The target is a bacterial regulatory protein of the TetR family from Pseudovibrio.

Target sequence: MTKKRLAPEDWFIAGFEALAKSGPAGLKVEPIARDLQTTKGSFYWHFKDLSHFKKALLERWRVLATEDVIASVQEVGTGGDRLVALTQKATTATGDLASLKIETTIREWARHDELAAETMAQIDAHRIKYVFDALEYEGPDKQTRAQLIYAAHLGLKLLRVSAGIKGRAERHMLLNLLKIGEDNVHLQDK

Starting nanobody, numbered sequentially along the chain: QVQLVESGGGLVQAGDSLTLSCAASGRTSSIRTMGWFRQHPGKEREFVASIFWLLGLTYYADSVKGRFTISRDDVKNMVYLQMNSLKPEDTAVYYCAARNVPSKSPEAEDWDYWGQGTQVTVSS

Co-folded model of the target and the binder:
Amino acid sequence: MTKKRLAPEDWFIAGFEALAKSGPAGLKVEPIARDLQTTKGSFYWHFKDLSHFKKALLERWRVLATEDVIASVQEVGTGGDRLVALTQKATTATGDLASLKIETTIREWARHDELAAETMAQIDAHRIKYVFDALEYEGPDKQTRAQLIYAAHLGLKLLRVSAGIKGRAERHMLLNLLKIGEDNVHLQDK
Amino acid sequence: QVQLVESGGGLVQAGDSLTLSCAASGRTSSIRTMGWFRQHPGKEREFVASIFWLLGLTYYADSVKGRFTISRDDVKNMVYLQMNSLKPEDTAVYYCAARNVPSKSPEAEDWDYWGQGTQVTVSS
Repeated sequence: MTKKRLAPEDWFIAGFEALAKSGPAGLKVEPIARDLQTTKGSFYWHFKDLSHFKKALLERWRVLATEDVIASVQEVGTGGDRLVALTQKATTATGDLASLKIETTIREWARHDELAAETMAQIDAHRIKYVFDALEYEGPDKQTRAQLIYAAHLGLKLLRVSAGIKGRAERHMLLNLLKIGEDNVHLQDK
Repeated sequence: QVQLVESGGGLVQAGDSLTLSCAASGRTSSIRTMGWFRQHPGKEREFVASIFWLLGLTYYADSVKGRFTISRDDVKNMVYLQMNSLKPEDTAVYYCAARNVPSKSPEAEDWDYWGQGTQVTVSS
């Protein structure tokens, strides 16, 4: 089979697949090495031990879940346009369900693991800040509105799985309702 | 047994866009990674883009980054390559490929399943 030298990213992808399949109990060196069709020696070339790998895996998730997504939409436009693009991306089939499965698993893991809990706290704080910065509303309750937008986003992702709700109309309605207050700046409509 | 069938190739002008499709059938549960390779006349196949099937993470060759987008529809078992800002040097036979391993590789020999290929020709 493959004889190519694996990179850390290959191990992270296999780790996320193990998390999605079996939860944190699936994070074991030999089963992951077998899934990659490689050896435990290849693992230790990149990672000191399993604890080091788990920490690196959670950090990779934090980057994927925040910085990579944010970077991909910043090229679309400014403020409100970026938020609309983010919500539109969240309604596509591309990768969304797998990302939800992994994140849900990490949130459950966080109930019993301090590092996973800190990772999700950092992700949540980062995402709320992104929404805050993208919101073209400047009233005194801007933070509360950003938190509501983020909370609705999380809920709509879950409802996509359980109820088939795409969430596009719901996100647009929420953004419009929250912009009605003090914000008289020309808003995106269409 | 996994079967891959490409479609959407053709002749276009420089600067145009084109979307390639790849339908996967058979034992698709064994697929862990999908991707696109291309083969210029008289050259070896070269990596274009890949997507991890479960996670949807994507990777691109430097020559197409920013212009091409790989995506998938896991309900339909479809993978797409949206090619924008096409150049004459993008002229090639484009192959859909799949791996049983959740690992990217720029090497064609590491890929387990291949489609028949579809011709893309970009004229000046």

All structures and effects on binding described here are computed predictions, not measurements.

The first design introduces F52L and L57R into CDR2 of the starting nanobody, and the predicted consequence is weakened binding. Originally, F52 rests against target I13, while L57 only grazes target I13 and L64. The variant cannot be placed reliably on the target, so its contacts are unknown, although a charged arginine is plausibly a poor match for these nonpolar neighbours. The starting nanobody remains the template, the best design so far and the one on which further mutations are made.

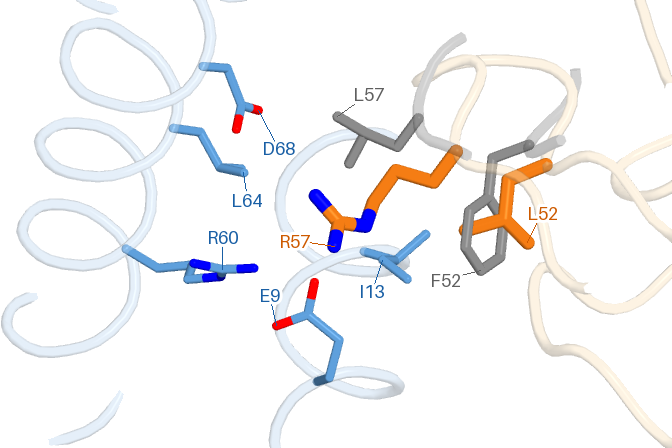
F52L and L57R are shown near target E9, I13 and L64, with old side chains in gray, new ones in orange and target residues in blue. In every panel, a dashed line is a polar contact in that particular model; the discussion ignores those that don't recur across predictions.

The variant with L54R in CDR2 and V101L in CDR3 is predicted to bind the target better. L54 simply lies against target E17, whereas R54 keeps that contact and adds salt bridges to target E17 and D35, the acidic pair also engaged by binder R32. The nanobody shifts, and position 101 moves from target L36 and Q37 to L6 and D10. Binder P102 likewise trades target E17 and D35 for D10 and I13, and binder R32 gains a hydrogen bond to the backbone of target D35. Charge complementarity is a likely contributor, but it cannot be separated from the repacking of CDR3. Both mutations enter the template.

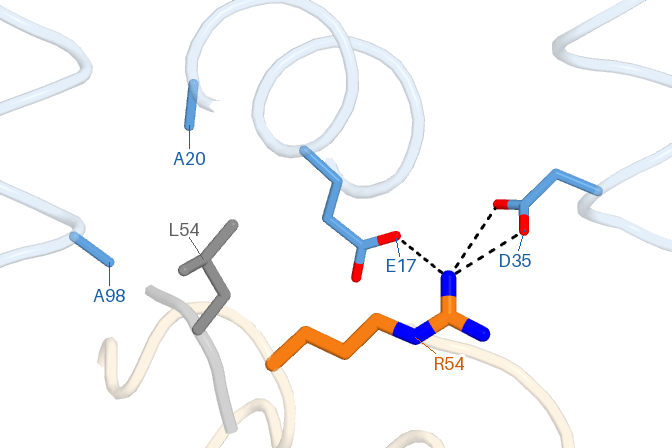
L54R is shown with target E17, A20, D35 and A98.

With L101W and S103H, both in CDR3, the nanobody is expected to bind far worse. In the template, L101 lies against target L6 and D10, and S103 fits beside target E9 and D10, hydrogen bonding to D10 through both backbone and side chain. No dependable arrangement emerges for the variant. Two bulky rings may be more than this closely fitted loop can accommodate, and neither is kept.

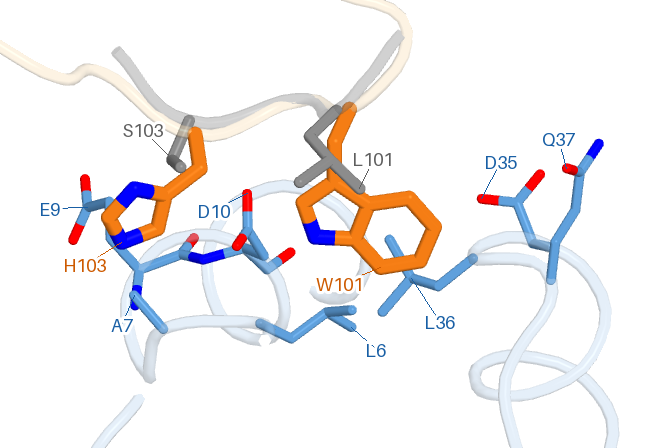
L101W and S103H are laid onto the template's pose near target L6, E9, D10 and L36.

The computed effect of S103H together with K104N is unfavorable. H103 still touches target E9 and D10 and forms a hydrogen bond to D10, but the backbone hydrogen bond made by serine is gone. Binder position 104 has no persistent contact as either lysine or asparagine. The larger ring may therefore disturb the seating of the loop, although removing a positive charge near an acidic surface could also matter. The template is unchanged.

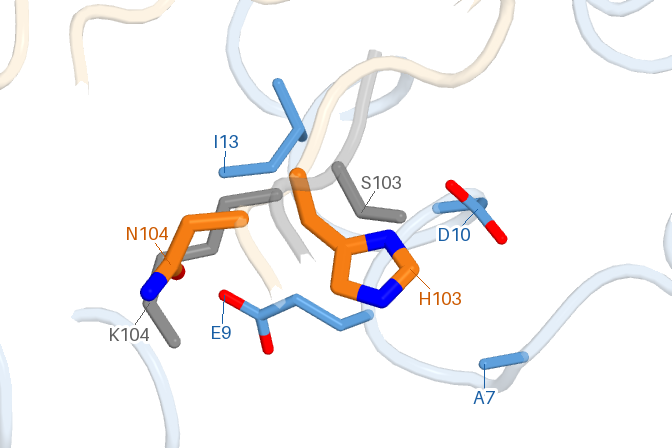
S103H and K104N are shown with target A7, E9, D10 and I13.

Combining L55D in CDR2 with the reversion L101V appears, in the model, to impair binding severely. L55 normally sits among target F16, E17, A98 and I102, and the variant has no well-defined binding mode. Aspartate would bring a charge into a largely hydrophobic patch and face the like charge of target E17. Since valine at 101 is compatible with the starting complex, L55D is the more likely cause, though it is not tested alone. Both mutations are discarded.

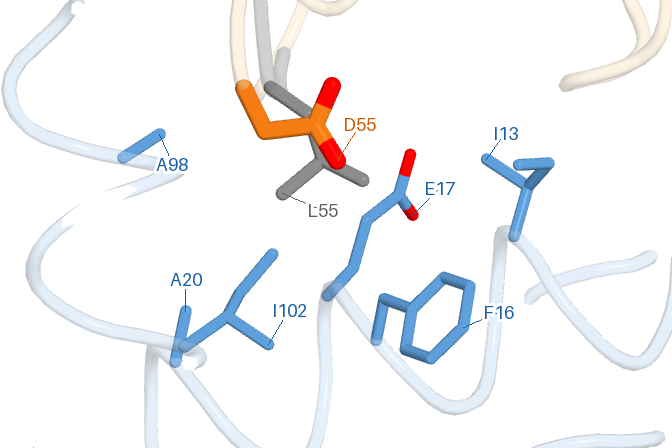
L55D is superimposed on the template's pose among target F16, E17, A98 and I102.

Following F52E and L57F in CDR2, predicted binding is greatly enhanced. Where L57 only brushes target L64 and S99, F57 packs against target F16, beside the patch occupied by binder L55. E52 maintains the contact with target I13, so an aromatic ring is apparently not required there. The meeting of two phenylalanines offers the readiest explanation, but a contribution from the glutamate cannot be excluded. This design becomes the template, carrying F52E, L54R, L57F and V101L.

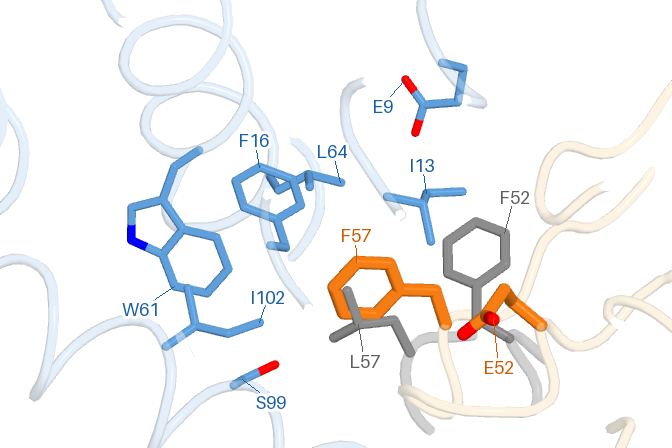
F52E and L57F are shown with target I13, F16, L64 and S99.

For the CDR3 pair L101T and S103K, the predicted consequence is much weaker binding. L101 spans target K4, L6 and D10 in the new template, while the shorter threonine reaches only L6. K103 lies against target A7 and E9 and preserves the backbone hydrogen bond to target D10, but loses the one made by the serine hydroxyl. The added positive charge seems not to repay these losses, and the template stands.

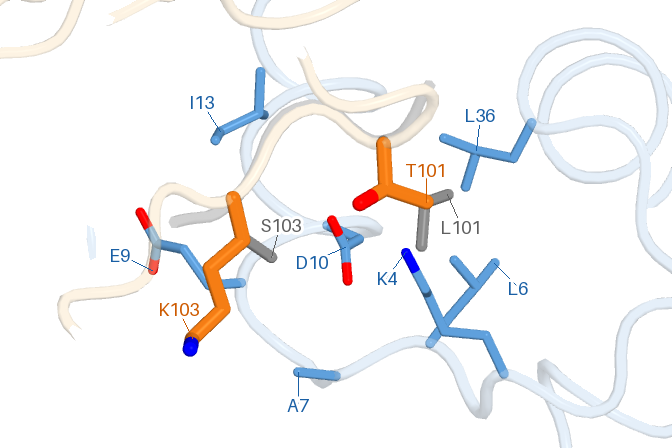
L101T and S103K are shown with target K4, L6, A7, E9 and D10.

The variant pairing R54D with S103K is modelled as binding the target far worse. It has no reliable placement, so any explanation rests on the template's contacts. R54D replaces the partner of target E17 and D35 with a charge that should repel them, while S103K removes the hydroxyl that bonds to target D10. Neither mutation is carried forward.

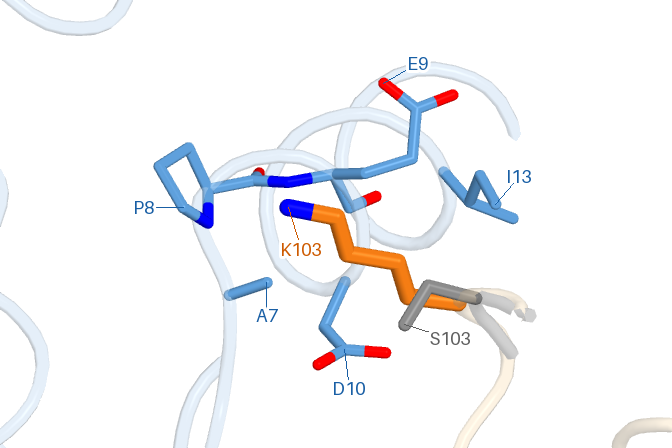
S103K is laid onto the template's pose beside target A7, E9, D10 and I13.

With G56Y and F57V in CDR2, the nanobody is expected to bind worse. G56 scarcely reaches target G95, whereas Y56 rests on it and hydrogen bonds to target T94. V57, however, gives up target F16 and only skims target E9 and L64. Nearby, binder L55 exchanges target A98 for I13, and binder Y59 gains contact with target E9. The lost aromatic packing probably outweighs these additions, and the template is retained.

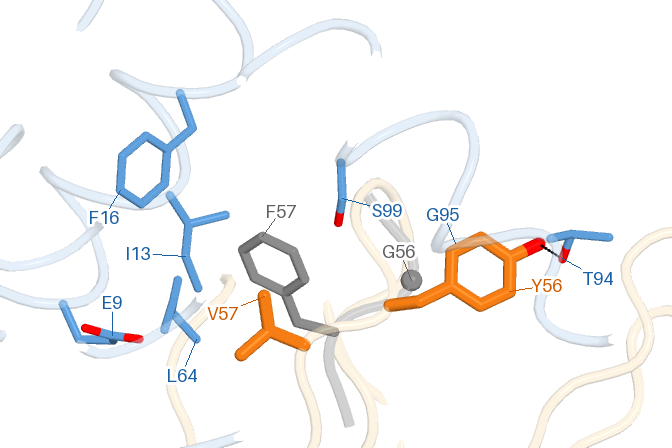
G56Y and F57V are shown with target F16, L64, T94 and G95.

The computed effect of S103L and P106L in CDR3 is strongly unfavorable, and no trustworthy complex is obtained. Leucine cannot reproduce the side-chain hydrogen bond from S103 to target D10. P106 makes no lasting contact with the target, but its rigid ring may help to shape the loop, so either mutation could be responsible. Both are set aside.

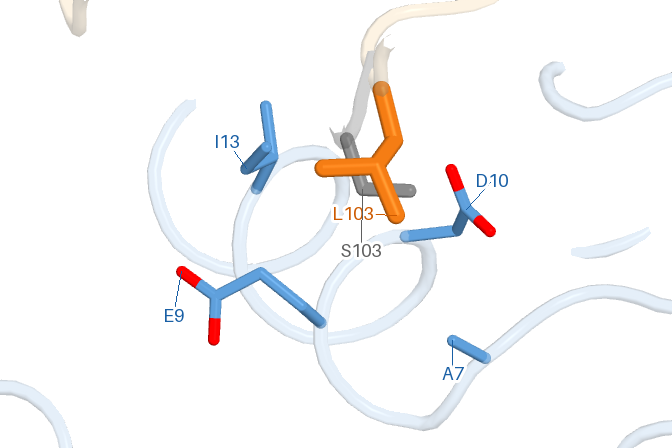
S103L is shown with target A7, E9, D10 and I13.

Introducing P102H and S103H together appears to impair predicted binding greatly. P102 contacts target D10, I13 and L36; H102 loses L36 but adds a backbone hydrogen bond to D10. H103 here keeps both kinds of hydrogen bond to target D10 and also touches target A7, so the local contacts do not readily explain the size of the decline. Elsewhere, binder R32 loses its salt bridge to target E17 and binder L55 leaves target E17 and A98, while L55 and F57 both gain target I13. The enlarged loop may thus unsettle the rest of the interface, and the template stays as it is.

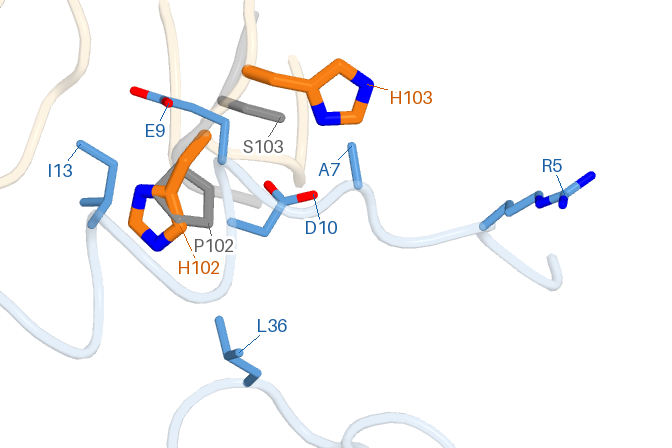
P102H and S103H are shown with target A7, E9, D10, I13 and L36.

Following R99L and S103I in CDR3, modelled binding is sharply reduced. R99 has only marginal contact with target D10, and L99 has no steady partner. I103 lies against target K4, L6 and D10 without the hydrogen bonds of serine. The nanobody shifts, bringing binder Y59 onto target E9 and I13 and binder L101 off target L6 and onto Q37. Binder R54 also loses its packing against target E17 and its salt bridge to target D35. New packing seems a poor substitute for the polar anchors, and the design is dropped.

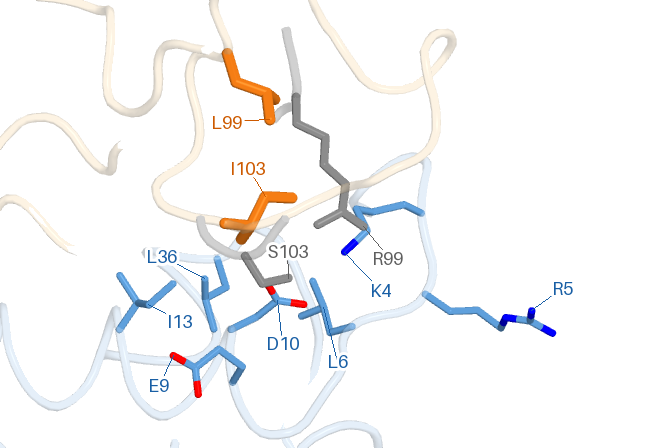
R99L and S103I are shown with target K4, L6, E9 and D10.

For the reversion R54L combined with L101G, the predicted consequence is greatly weakened binding. Leucine cannot form the salt bridges to target E17 and D35, and glycine has no side chain to lay against target K4, L6 and D10. The variant finds no convincing position on the target, plausibly because both CDR2 and CDR3 lose support at once. The template keeps R54 and L101.

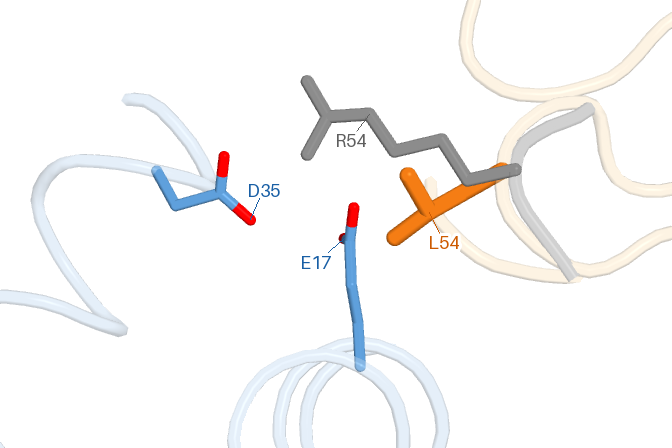
R54L is overlaid on the template's pose next to target E17 and D35.

The variant with R32T in CDR1 and S103K in CDR3 is predicted to bind far worse. Threonine lacks the charge and reach with which R32 bridges to target E17 and D35, and lysine again removes the hydroxyl facing target D10. The bound arrangement is uncertain, and because the other designs containing S103K also fare badly, the cost of R32T itself is unresolved. Neither mutation is adopted.

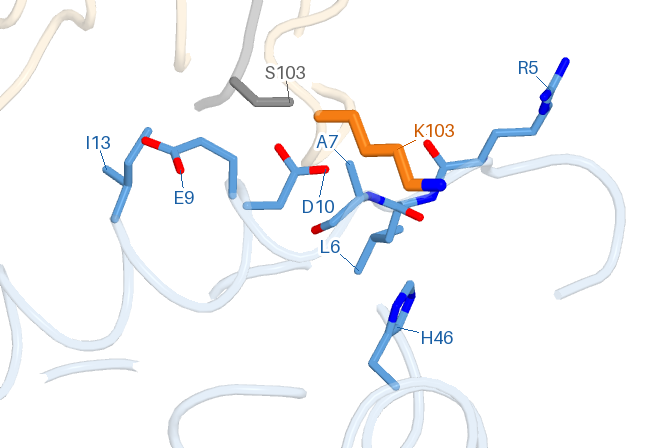
S103K is laid onto the template's pose near target L6, A7, E9 and D10.

With F57I in CDR2 and R99N in CDR3, the nanobody is expected to bind much worse. Its position shifts, with I57 meeting target I13 and L64 instead of F16, and N99 hydrogen bonding to target K4 in place of the arginine's faint contact with target D10. As with leucine and valine, an aliphatic residue at 57 misses target F16, which suggests that hydrophobicity alone is insufficient, although R99N may share responsibility. The template is not replaced.

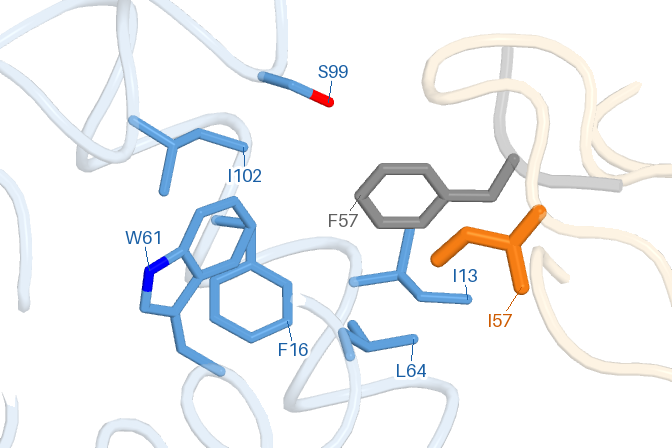
F57I is shown with target I13, F16, W61 and L64.

The best design overall carries F52E, L54R, L57F and V101L. Its interface is modelled with confidence, and it is predicted to bind far better than the starting nanobody.

Final sequence: QVQLVESGGGLVQAGDSLTLSCAASGRTSSIRTMGWFRQHPGKEREFVASIEWRLGFTYYADSVKGRFTISRDDVKNMVYLQMNSLKPEDTAVYYCAARNLPSKSPEAEDWDYWGQGTQVTVSS

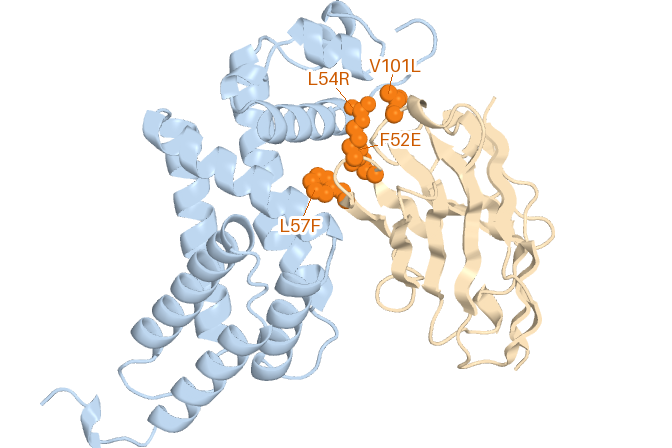
The final complex is shown with the target in pale blue, the binder in pale orange and the side chains that differ from the start as orange spheres.

Against this target, the predictions favor a binder that combines charge pairing, hydrophobic packing and closely fitted hydrogen bonds, though the paired mutations make each individual preference an inference. Arginines at binder positions 32 and 54 complement target E17 and D35. Leucine at 55 and phenylalanine at 57 cover the patch around target F16, while position 52 can meet target I13 even as glutamate. In CDR3, the predictions favor leucine at 101 against target K4, L6 and D10, proline at 102 against target D10, I13 and L36, and a small serine at 103 that bonds to target D10 through backbone and hydroxyl. They disfavor acidic residues at 54 or 55, loss of the aromatic ring at 57, a shortened side chain at 101, and bulkier replacements at 101 to 103, even where these create new contacts.